# Reshaping a nanobody against a phage cold-shock domain

The surface this nanobody covers has an aromatic patch on a set of β-strands, flanked by loops rich in charged side chains. It belongs to a cold-shock domain (CSD) protein from an uncultured Caudovirales phage.

Target sequence: MSDLEVYSGEVVWFHVEYGYGFITWQKDGVDQPDMFAHFSDIVLEGFKLLKAGQQVTFSLGTNNEGRPKATDIRIVG

Starting nanobody: QVQLQESGGGLVQPGGSLRLSCAASGSDFRKMEFGWYRQPPGKQREWVATISKRGGPMYADSVKGRFAISRDNAKNTVYLQMNDLKPEDTAVYYCNAESSIDESWGQGTQVTVSS

A model of the two together, with the target as the first chain:
């Protein structure tokens, strides 16, 4: 069985009105460019938004313009 | 709201180089994520590169190794260095800025790669 790789990160900022923001993260211990996060990719009962400083897990995907984004975003803790 | 103005587009032969500039004004440049997108003739707009406020770049596979995005916080300017240009790089190139409070687009600059 193959598994989706899951990464850990921290929310940099999230624009509540536009419903998107960015997550800092590492891959194999190496800092990566901030990852785009959209509210529709948040796995959460109730409010689908993030706040700066929240710890999250996510997988990688792409949007319709080919830009990398976080998918299956889950708040940890 | 940040205002963006692209420049540096033009006509170039295959294998040539261009450097695009995106001058930003009216906002906190250091707190923004910047990107370049392009719209080829008759196609939808596509992502090319993004540079984080900390300076980390990310690239579309089609341009890796040929294009370099950078930012100069002292000049409030983002650059896209384009090397080894190919006919398929022909497009209007747009600069984009994103922050916790705003998003802006430039008007675009035409890049044409043709013999």
């Amino acid at each position: 069985m193959s598994d989706l790789e899951v990464y850990s990160g921290e929310v940099v900022w999230f624009h509540v009105e536009y419903g998107y923001g960015f997550i800092t993260w590492q891959k194999d211990g190496v800092d990566q460019p901030d990852m785009f996060a959209h509210f529709s990719d948040i796995v959460l009962e109730g409010f689908k938004l993030l706040k700066a400083g929240q710890q999250v897990t996510f997988s990688l995907g792409t949007n319709n313009e080919g830009r990398p984004k976080a998918t299956d975003i889950r708040i940890v803790g | 709201q940040v205002q963006l103005q692209e420049s540096g587009g033009g006509l170039v032969q295959p294998g040539g180089s261009l450097r695009l500039s995106c001058a930003a004004s009216g906002s906190d440049f250091r707190k923004m994520e910047f990107g370049w997108y392009r719209q080829p003739p008759g196609k939808q707009r596509e992502w090319v590169a993004t540079i984080s406020k900390r300076g980390g770049p990310m690239y579309a596979d089609s341009v890796k190794g040929r294009f370099a995005i950078s930012r100069d916080n002292a000049k409030n300017t983002v650059y896209l260095q384009m090397n080894d240009l190919k006919p398929e790089d022909t497009a209007v190139y747009y600069c984009n800025a994103e922050s916790s409070i705003d998003e802006s687009w430039g008007q675009g600059t035409q890049v044409t790669v043709s013999s």

Numbering runs sequentially along each chain and follows no antibody scheme. Nothing here has been assayed: all structures and effects on binding are a model's predictions.

At the start, the binder's CDR3 lies over target Trp13, Tyr20 and Phe22, its CDR2 meets target Pro33 and Asp34, and its framework holds the target's Asn64–Pro68 stretch. Each candidate is built on the current lead, initially this starting design, and compared with it.

## p.Ser99Met

Binder Ser99, in CDR3, only grazes target Trp13 and His15. Benchmarked against the current lead, p.Ser99Met ranks about equally for predicted binding and is not kept. Methionine reaches target Phe22 and Asp34, but the binder repositions and loses its Arg54 salt bridge and Tyr37 hydrogen bond. Gains and losses may cancel.

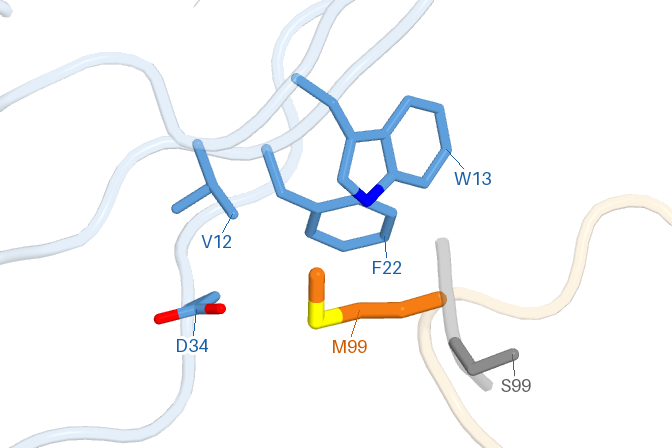
p.Ser99Met near target Val12, Trp13, Phe22 and Asp34, with the old binder overlaid on the new pose (old side chain gray, new orange, target blue). The close-ups each come from a single predicted structure, whose polar contacts are dashed; some don't hold up in repeat predictions, and the text doesn't count them.

## p.Pro57Glu

In CDR2, binder Pro57 brushes target Pro33. In the model, p.Pro57Glu seems to leave affinity intact, so the lead stands. Glutamate is just as peripheral, which probably explains why its charge matters little.

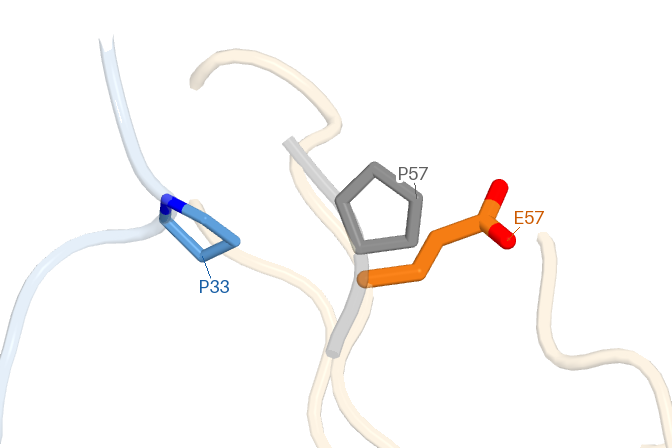
p.Pro57Glu beside target Pro33.

## p.Glu33Gly

Binder Glu33, in CDR1, rests against target Phe22, close to the similarly charged Asp34. If the binder takes on p.Glu33Gly, its predicted engagement is severely impaired, and the swap is dropped. Glycine has no lasting contact, and the binder moves, losing links to target Asp34 and Tyr20 despite new packing elsewhere. A side chain here may help seat the binder.

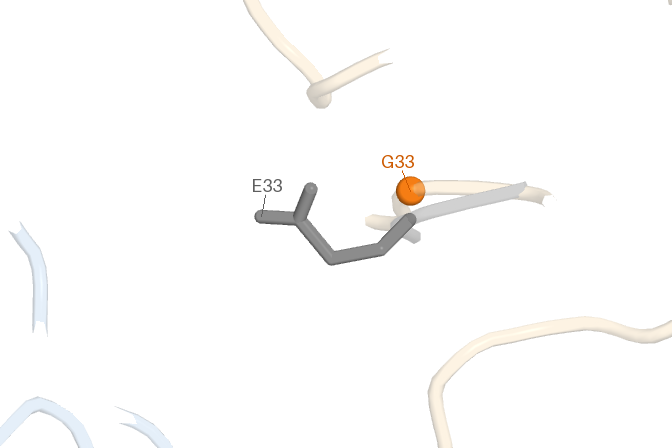
p.Glu33Gly, with the old binder overlaid on the new pose and no target residue near enough to draw.

## p.Lys53Val

Binder Lys53, in CDR2, skims target Val12 and Trp13. Following p.Lys53Val, the complex shows essentially unchanged predicted binding, and the lead stays. Valine makes no stable contact, and binder Glu103 loses its hydrogen bond to target Tyr20. Lysine apparently contributes little.

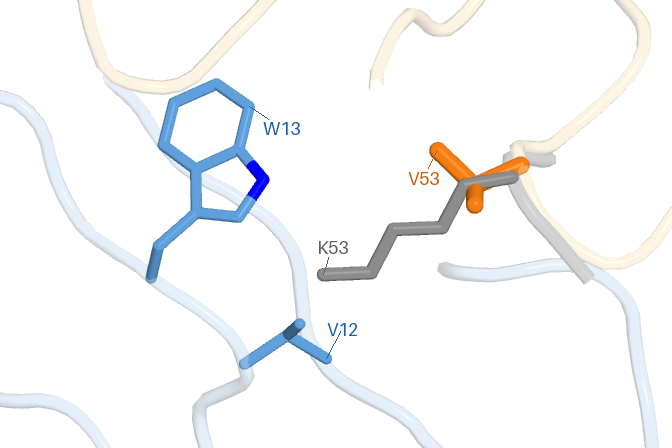
p.Lys53Val near target Val12 and Trp13.

## p.Glu33Asn and p.Pro57Ile

Binder Glu33 leans on target Phe22, while binder Pro57 sits at the edge of target Pro33. Predicted binding strength for this pair seems level with the lead, and neither swap is kept. Isoleucine stays marginal, and asparagine preserves the Phe22 contact without the repulsion from Asp34. Set beside the glycine result, this suggests position 33 needs a side chain more than a charge.

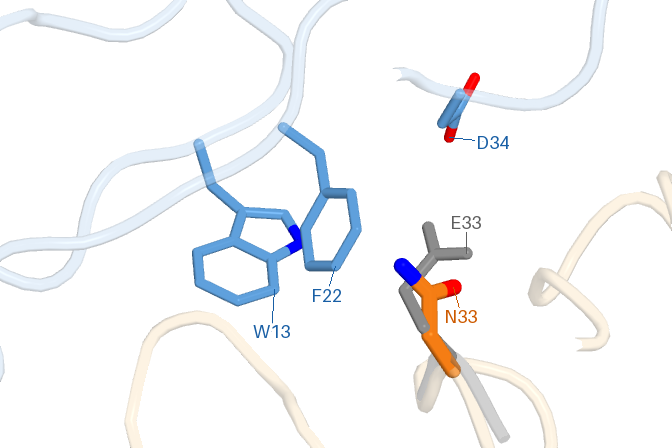
p.Glu33Asn among target Trp13, Phe22 and Asp34.

## p.Thr50Asp and p.Ser100Tyr

Binder Thr50, in CDR2, hardly reaches target Arg67, and CDR3's Ser100 lies against target Trp13. Benchmarked against the lead, the candidate ranks about the same for computed binding and is set aside. Aspartate forms a salt bridge with Arg67, and tyrosine covers target Val12 and Trp13. However, the binder slides, breaking its Tyr37 hydrogen bond to Arg67 and its Arg54 salt bridge to target Asp34, which may offset the gains.

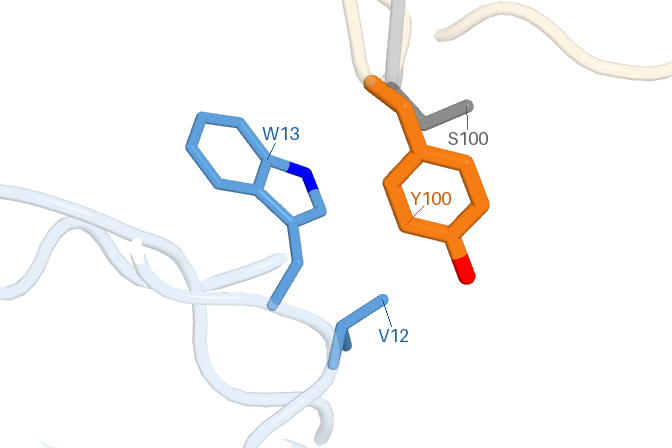
p.Ser100Tyr by target Val12 and Trp13, with the old binder overlaid on the new pose.

## p.Met58Arg and p.Ser100Asp

Binder Met58, in CDR2, nestles against target Pro33 and Pro68, while binder Ser100 meets target Trp13. Together, these swaps seem to diminish predicted affinity sharply and are discarded. The model finds no reliable placement for the binder. Both put a charge against nonpolar rings, but neither can be singled out.

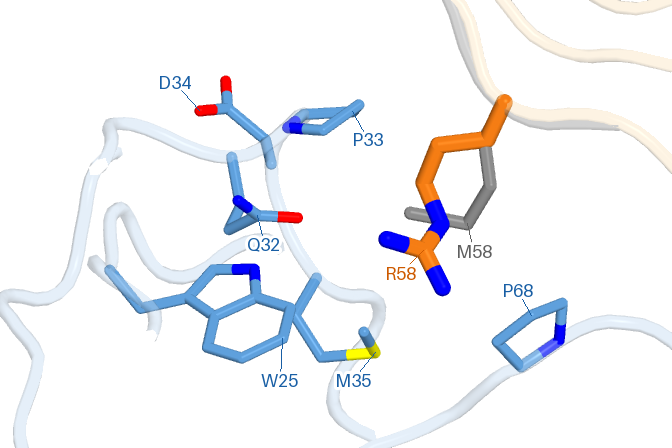
p.Met58Arg overlaid on the earlier pose, near target Pro33, Asp34 and Pro68.

## p.Ser52Arg

Binder Ser52, in CDR2, sits against target Asp34. If the binder takes on p.Ser52Arg, the model expects much weaker engagement, so the lead holds. No convincing complex emerges. Although arginine complements Asp34 in charge, it is probably too long for this space.

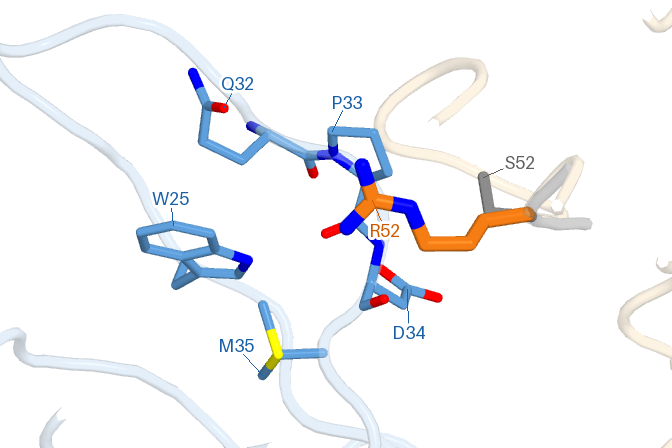
p.Ser52Arg overlaid on the earlier pose, near target Gln32, Pro33, Asp34 and Met35.

## p.Lys53Arg

Binder Lys53 makes only glancing contact with target Val12 and Trp13. Following p.Lys53Arg, the complex shows improved predicted binding, and this candidate becomes the lead. Arginine rests on Val12 and forms a salt bridge with target Asp34, which binder Glu33 now also presses against. With the charge unchanged, the benefit likely comes from the reach and broad hydrogen-bonding face of the guanidinium group.

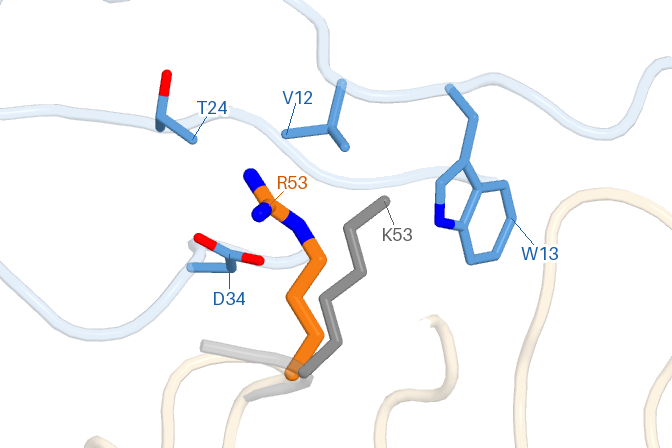
p.Lys53Arg among target Val12, Trp13, Thr24 and Asp34.

## p.Gly56Leu

Binder Gly56, in CDR2, scarcely meets target Pro33. Predicted binding strength with p.Gly56Leu seems higher than for the lead, and the swap is carried forward. Leucine lies along target Asp31, Gln32 and Pro33, plausibly burying loop surface that glycine leaves open.

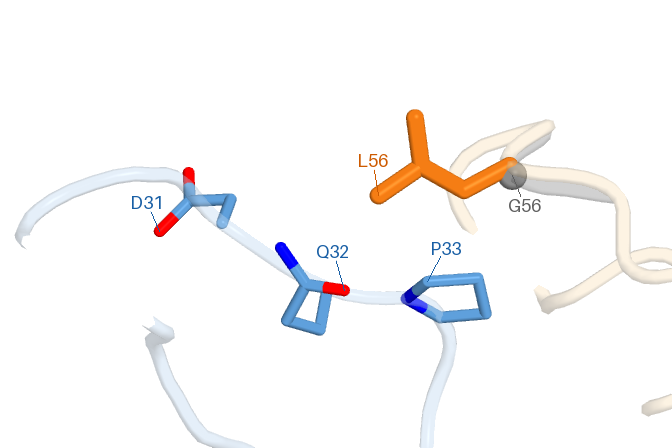
p.Gly56Leu beside target Asp31, Gln32 and Pro33.

## p.Ser99Gly

In the current lead, binder Ser99 lightly contacts target Trp13, His15 and Tyr20. Benchmarked against that lead, p.Ser99Gly ranks far lower for predicted binding and is not adopted. Glycine grazes target Trp13 and Phe22, while binder Arg53, Glu98 and Ser100 lose their packing with target Val12, Tyr20 and Trp13, respectively. In this setting, added flexibility may unsettle CDR3.

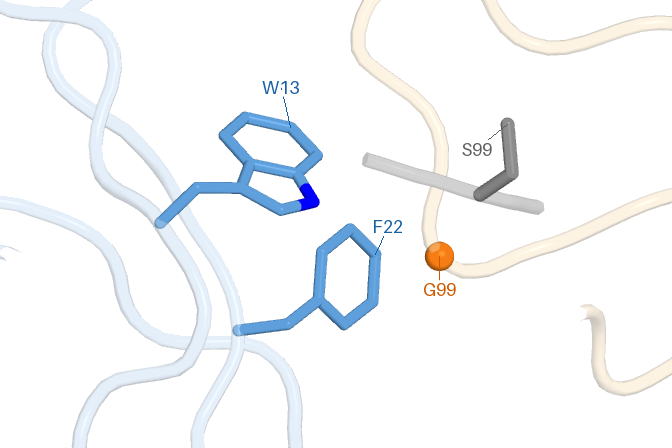
p.Ser99Gly near target Trp13 and Phe22, with the old binder overlaid on the new pose.

## p.Ile101Val and p.Glu103Gln

In CDR3, the backbone of binder Ile101 hydrogen-bonds to target His15, and binder Glu103 skirts target Tyr18 and Tyr20. The pair seems to leave modelled affinity intact, so the lead is unchanged. Valine loses the hydrogen bond while glutamine settles against both tyrosines, perhaps an even trade.

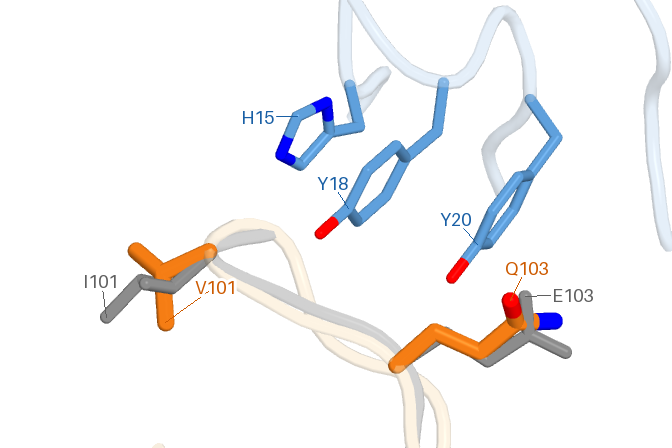
p.Ile101Val and p.Glu103Gln near target His15, Tyr18 and Tyr20.

## p.Ile101Leu and p.Glu103Phe

Again the swaps replace binder Ile101, bonded to target His15, and binder Glu103, loosely beside target Tyr18 and Tyr20. If the binder takes on both, its predicted engagement is preserved, and the lead stays. Leucine gives up the hydrogen bond, and phenylalanine meets Tyr18. This edge of the interface appears to tolerate varied chemistry.

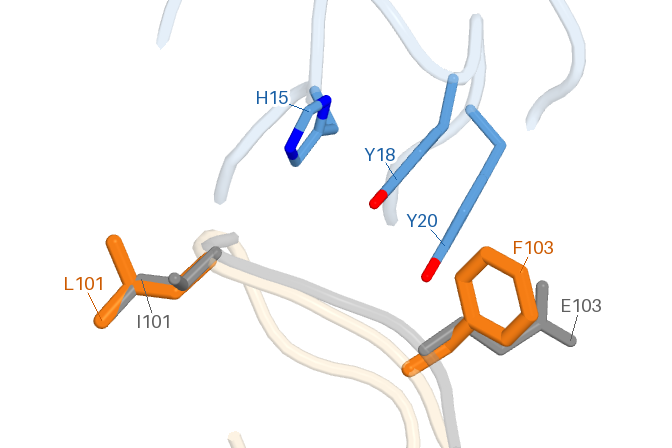
p.Ile101Leu and p.Glu103Phe near target His15, Tyr18 and Tyr20.

## p.Ser52Trp and p.Asp102Ile

Binder Ser52 now just brushes target Pro33 and Asp34, and CDR3's Asp102 grazes target His15, Tyr18 and Tyr20. Following these swaps, the complex shows greatly impaired predicted binding, and both are dropped. Tryptophan contacts target Gln32 through Asp34 and hydrogen-bonds to the latter, but binder Arg53 leaves target Val12. Isoleucine only skims Tyr20. Crowding in CDR2 is plausible, though either swap could be responsible.

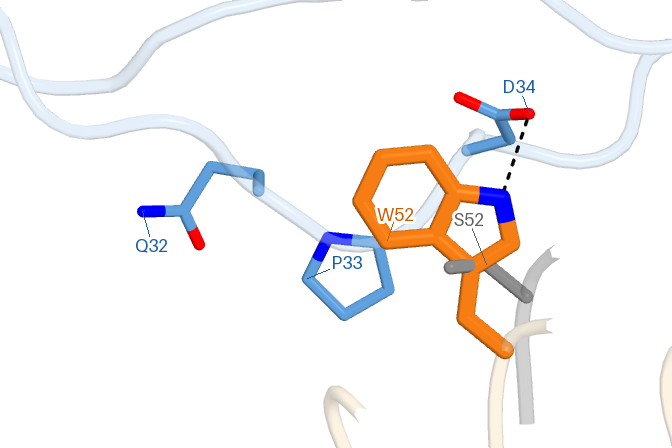
p.Ser52Trp against target Gln32, Pro33 and Asp34.

## p.Glu98Gly and p.Ser100Leu

Binder Glu98, in CDR3, lies over target Tyr20 and Phe22 and forms a salt bridge with target Arg67, while binder Ser100 touches target Trp13. Predicted binding strength for this candidate seems far below the lead's, and it is discarded. Glycine keeps only faint contacts, leucine has no steady partner, and binder Ile101 loses its bond to target His15. Losing glutamate's packing and charge is a likely cost, but the pairing prevents a firm attribution.

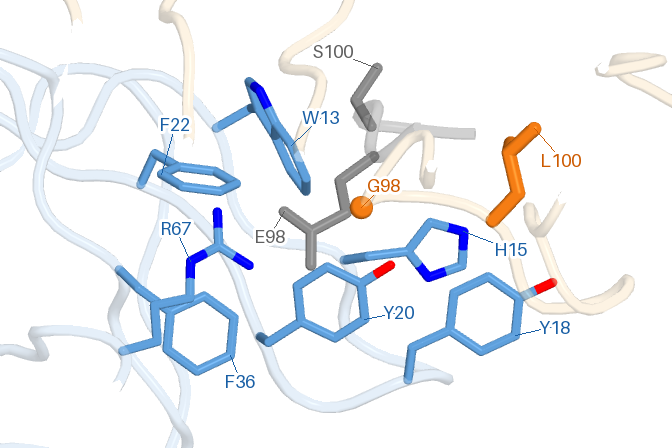
p.Glu98Gly and p.Ser100Leu near target Trp13, Tyr20, Phe22 and Arg67.

## p.Ser52Ile and p.Leu56Ile

Binder Ser52 borders target Pro33 and Asp34, and binder Leu56 spans target Asp31 to Pro33. Benchmarked against the lead, the double swap ranks much lower for computed binding and is left behind. Ile52 meets Asp34, Ile56 retains only Pro33, and binder Arg53 loses both its salt bridge and its Val12 contact. New hydrogen bonds to target Trp13 and Tyr20 apparently cannot compensate. One or both β-branched side chains may fit CDR2 poorly.

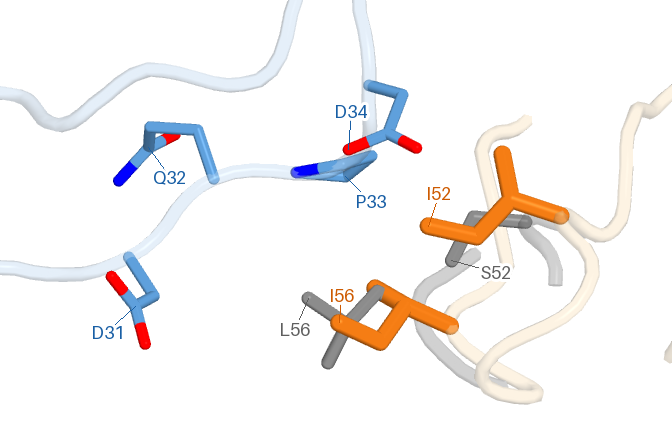
p.Ser52Ile and p.Leu56Ile along target Asp31, Gln32, Pro33 and Asp34.

## p.Ser52Asp and p.Ser99Gly

Both binder serines make light contacts: Ser52 with target Pro33 and Asp34, and Ser99 with target Trp13, His15 and Tyr20. The combination seems to enhance predicted affinity and becomes the new lead. Gly99 stays peripheral, while Asp52 fits against Pro33 and Asp34 and hydrogen-bonds to the Asp34 backbone.

Since p.Ser99Gly alone fares badly on the same lead, Asp52 makes the difference, although it is never tested with Ser99. Neighboring binder Arg53 and Arg54 may soften the repulsion between the two aspartates.

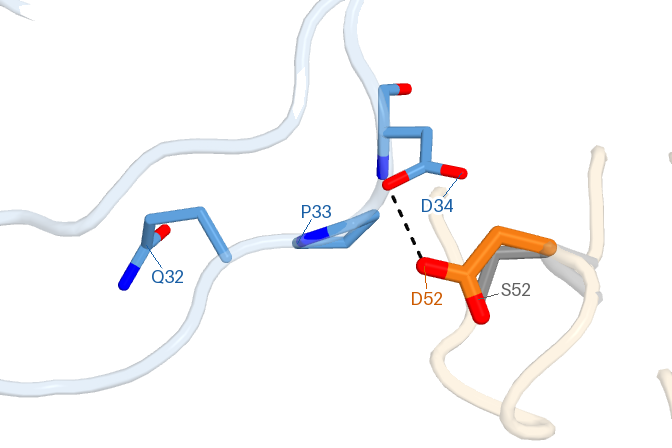
p.Ser52Asp beside target Gln32, Pro33 and Asp34.

## p.Asp52Arg and p.Arg53Phe

Binder Asp52 holds the backbone of target Asp34, while binder Arg53 pairs with its side chain and touches target Val12. If the binder takes on both swaps, its engagement is expected to suffer heavily, so the lead remains. The model cannot place the binder with confidence. That echoes the earlier arginine at 52, though removing Arg53's charge may also contribute.

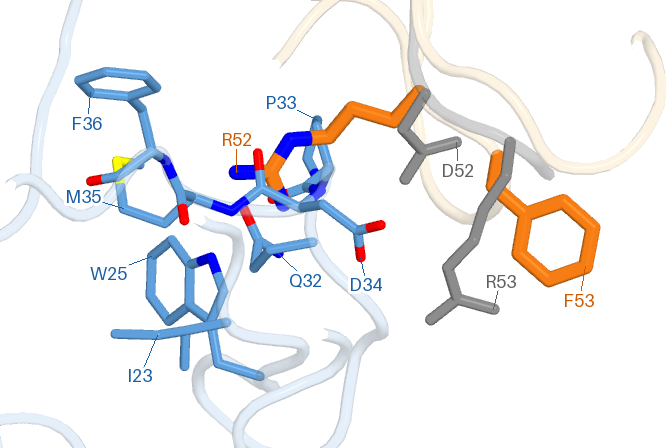
p.Asp52Arg and p.Arg53Phe overlaid on the earlier pose, near target Trp25, Pro33, Asp34 and Met35.

## p.Arg54Trp

Binder Arg54, in CDR2, forms salt bridges with target Asp31 and Asp34 and hydrogen-bonds to the backbone of target Gln32. Following p.Arg54Trp, the complex shows much poorer predicted binding, and the swap is dropped. Tryptophan finds no lasting contact, and CDR3 exchanges some of its contacts for others. A neutral ring apparently cannot replace arginine at this acidic loop.

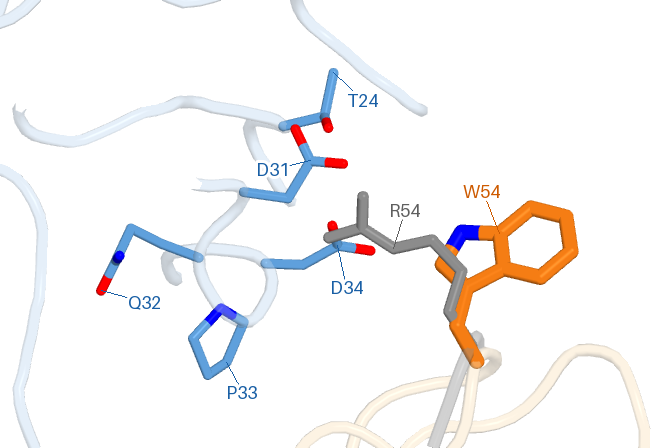
p.Arg54Trp near target Thr24, Asp31, Gln32, Pro33 and Asp34.

## The resulting design

The best design carries p.Ser52Asp, p.Lys53Arg, p.Gly56Leu and p.Ser99Gly. Its predicted binding is far better than the starting nanobody's, and its interface is modelled with confidence.

Final sequence: QVQLQESGGGLVQPGGSLRLSCAASGSDFRKMEFGWYRQPPGKQREWVATIDRRGLPMYADSVKGRFAISRDNAKNTVYLQMNDLKPEDTAVYYCNAEGSIDESWGQGTQVTVSS

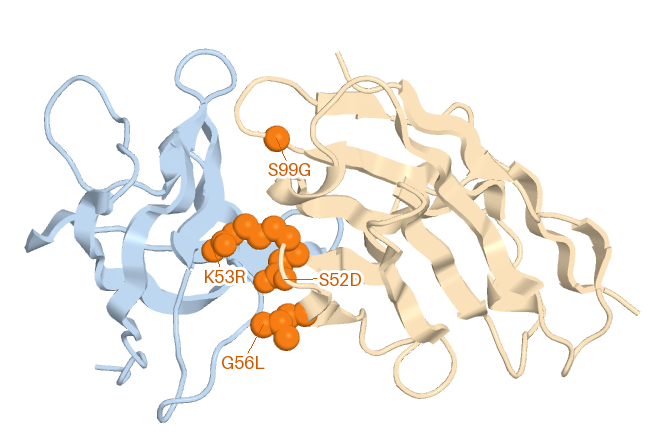
The final complex, with the target pale blue, the binder pale orange and side chains that differ from the start as orange spheres.

## What this target wants

The predictions favor a CDR2 fitted closely to the target's acidic Asp31–Asp34 loop. That means arginines at binder positions 53 and 54 for salt bridges, leucine at 56 to cover the loop, and a compact aspartate at 52 to bond with its backbone. Binder Met58 supplies a nonpolar partner for target Pro33 and Pro68.

At the aromatic patch, they favor a side chain at binder position 33 that reaches target Phe22, such as glutamate or asparagine, and retaining binder Glu98 by target Tyr20 and Arg67. Binder Ser100 keeps contact with target Trp13, while positions 57, 101 and 103 appear forgiving. Framework Tyr37, Gln44, Arg45 and Trp47 hold the target's Asn64–Pro68 stretch, though no swap tests them.

The predictions argue against bulk at binder position 52, glycine at 33, tryptophan at 54, and glycine at 99 without Asp52. They also discourage charging 58 and 100 together, or pairing glycine at 98 with leucine at 100. New contacts look most useful when the existing ones around target Asp34 stay in place.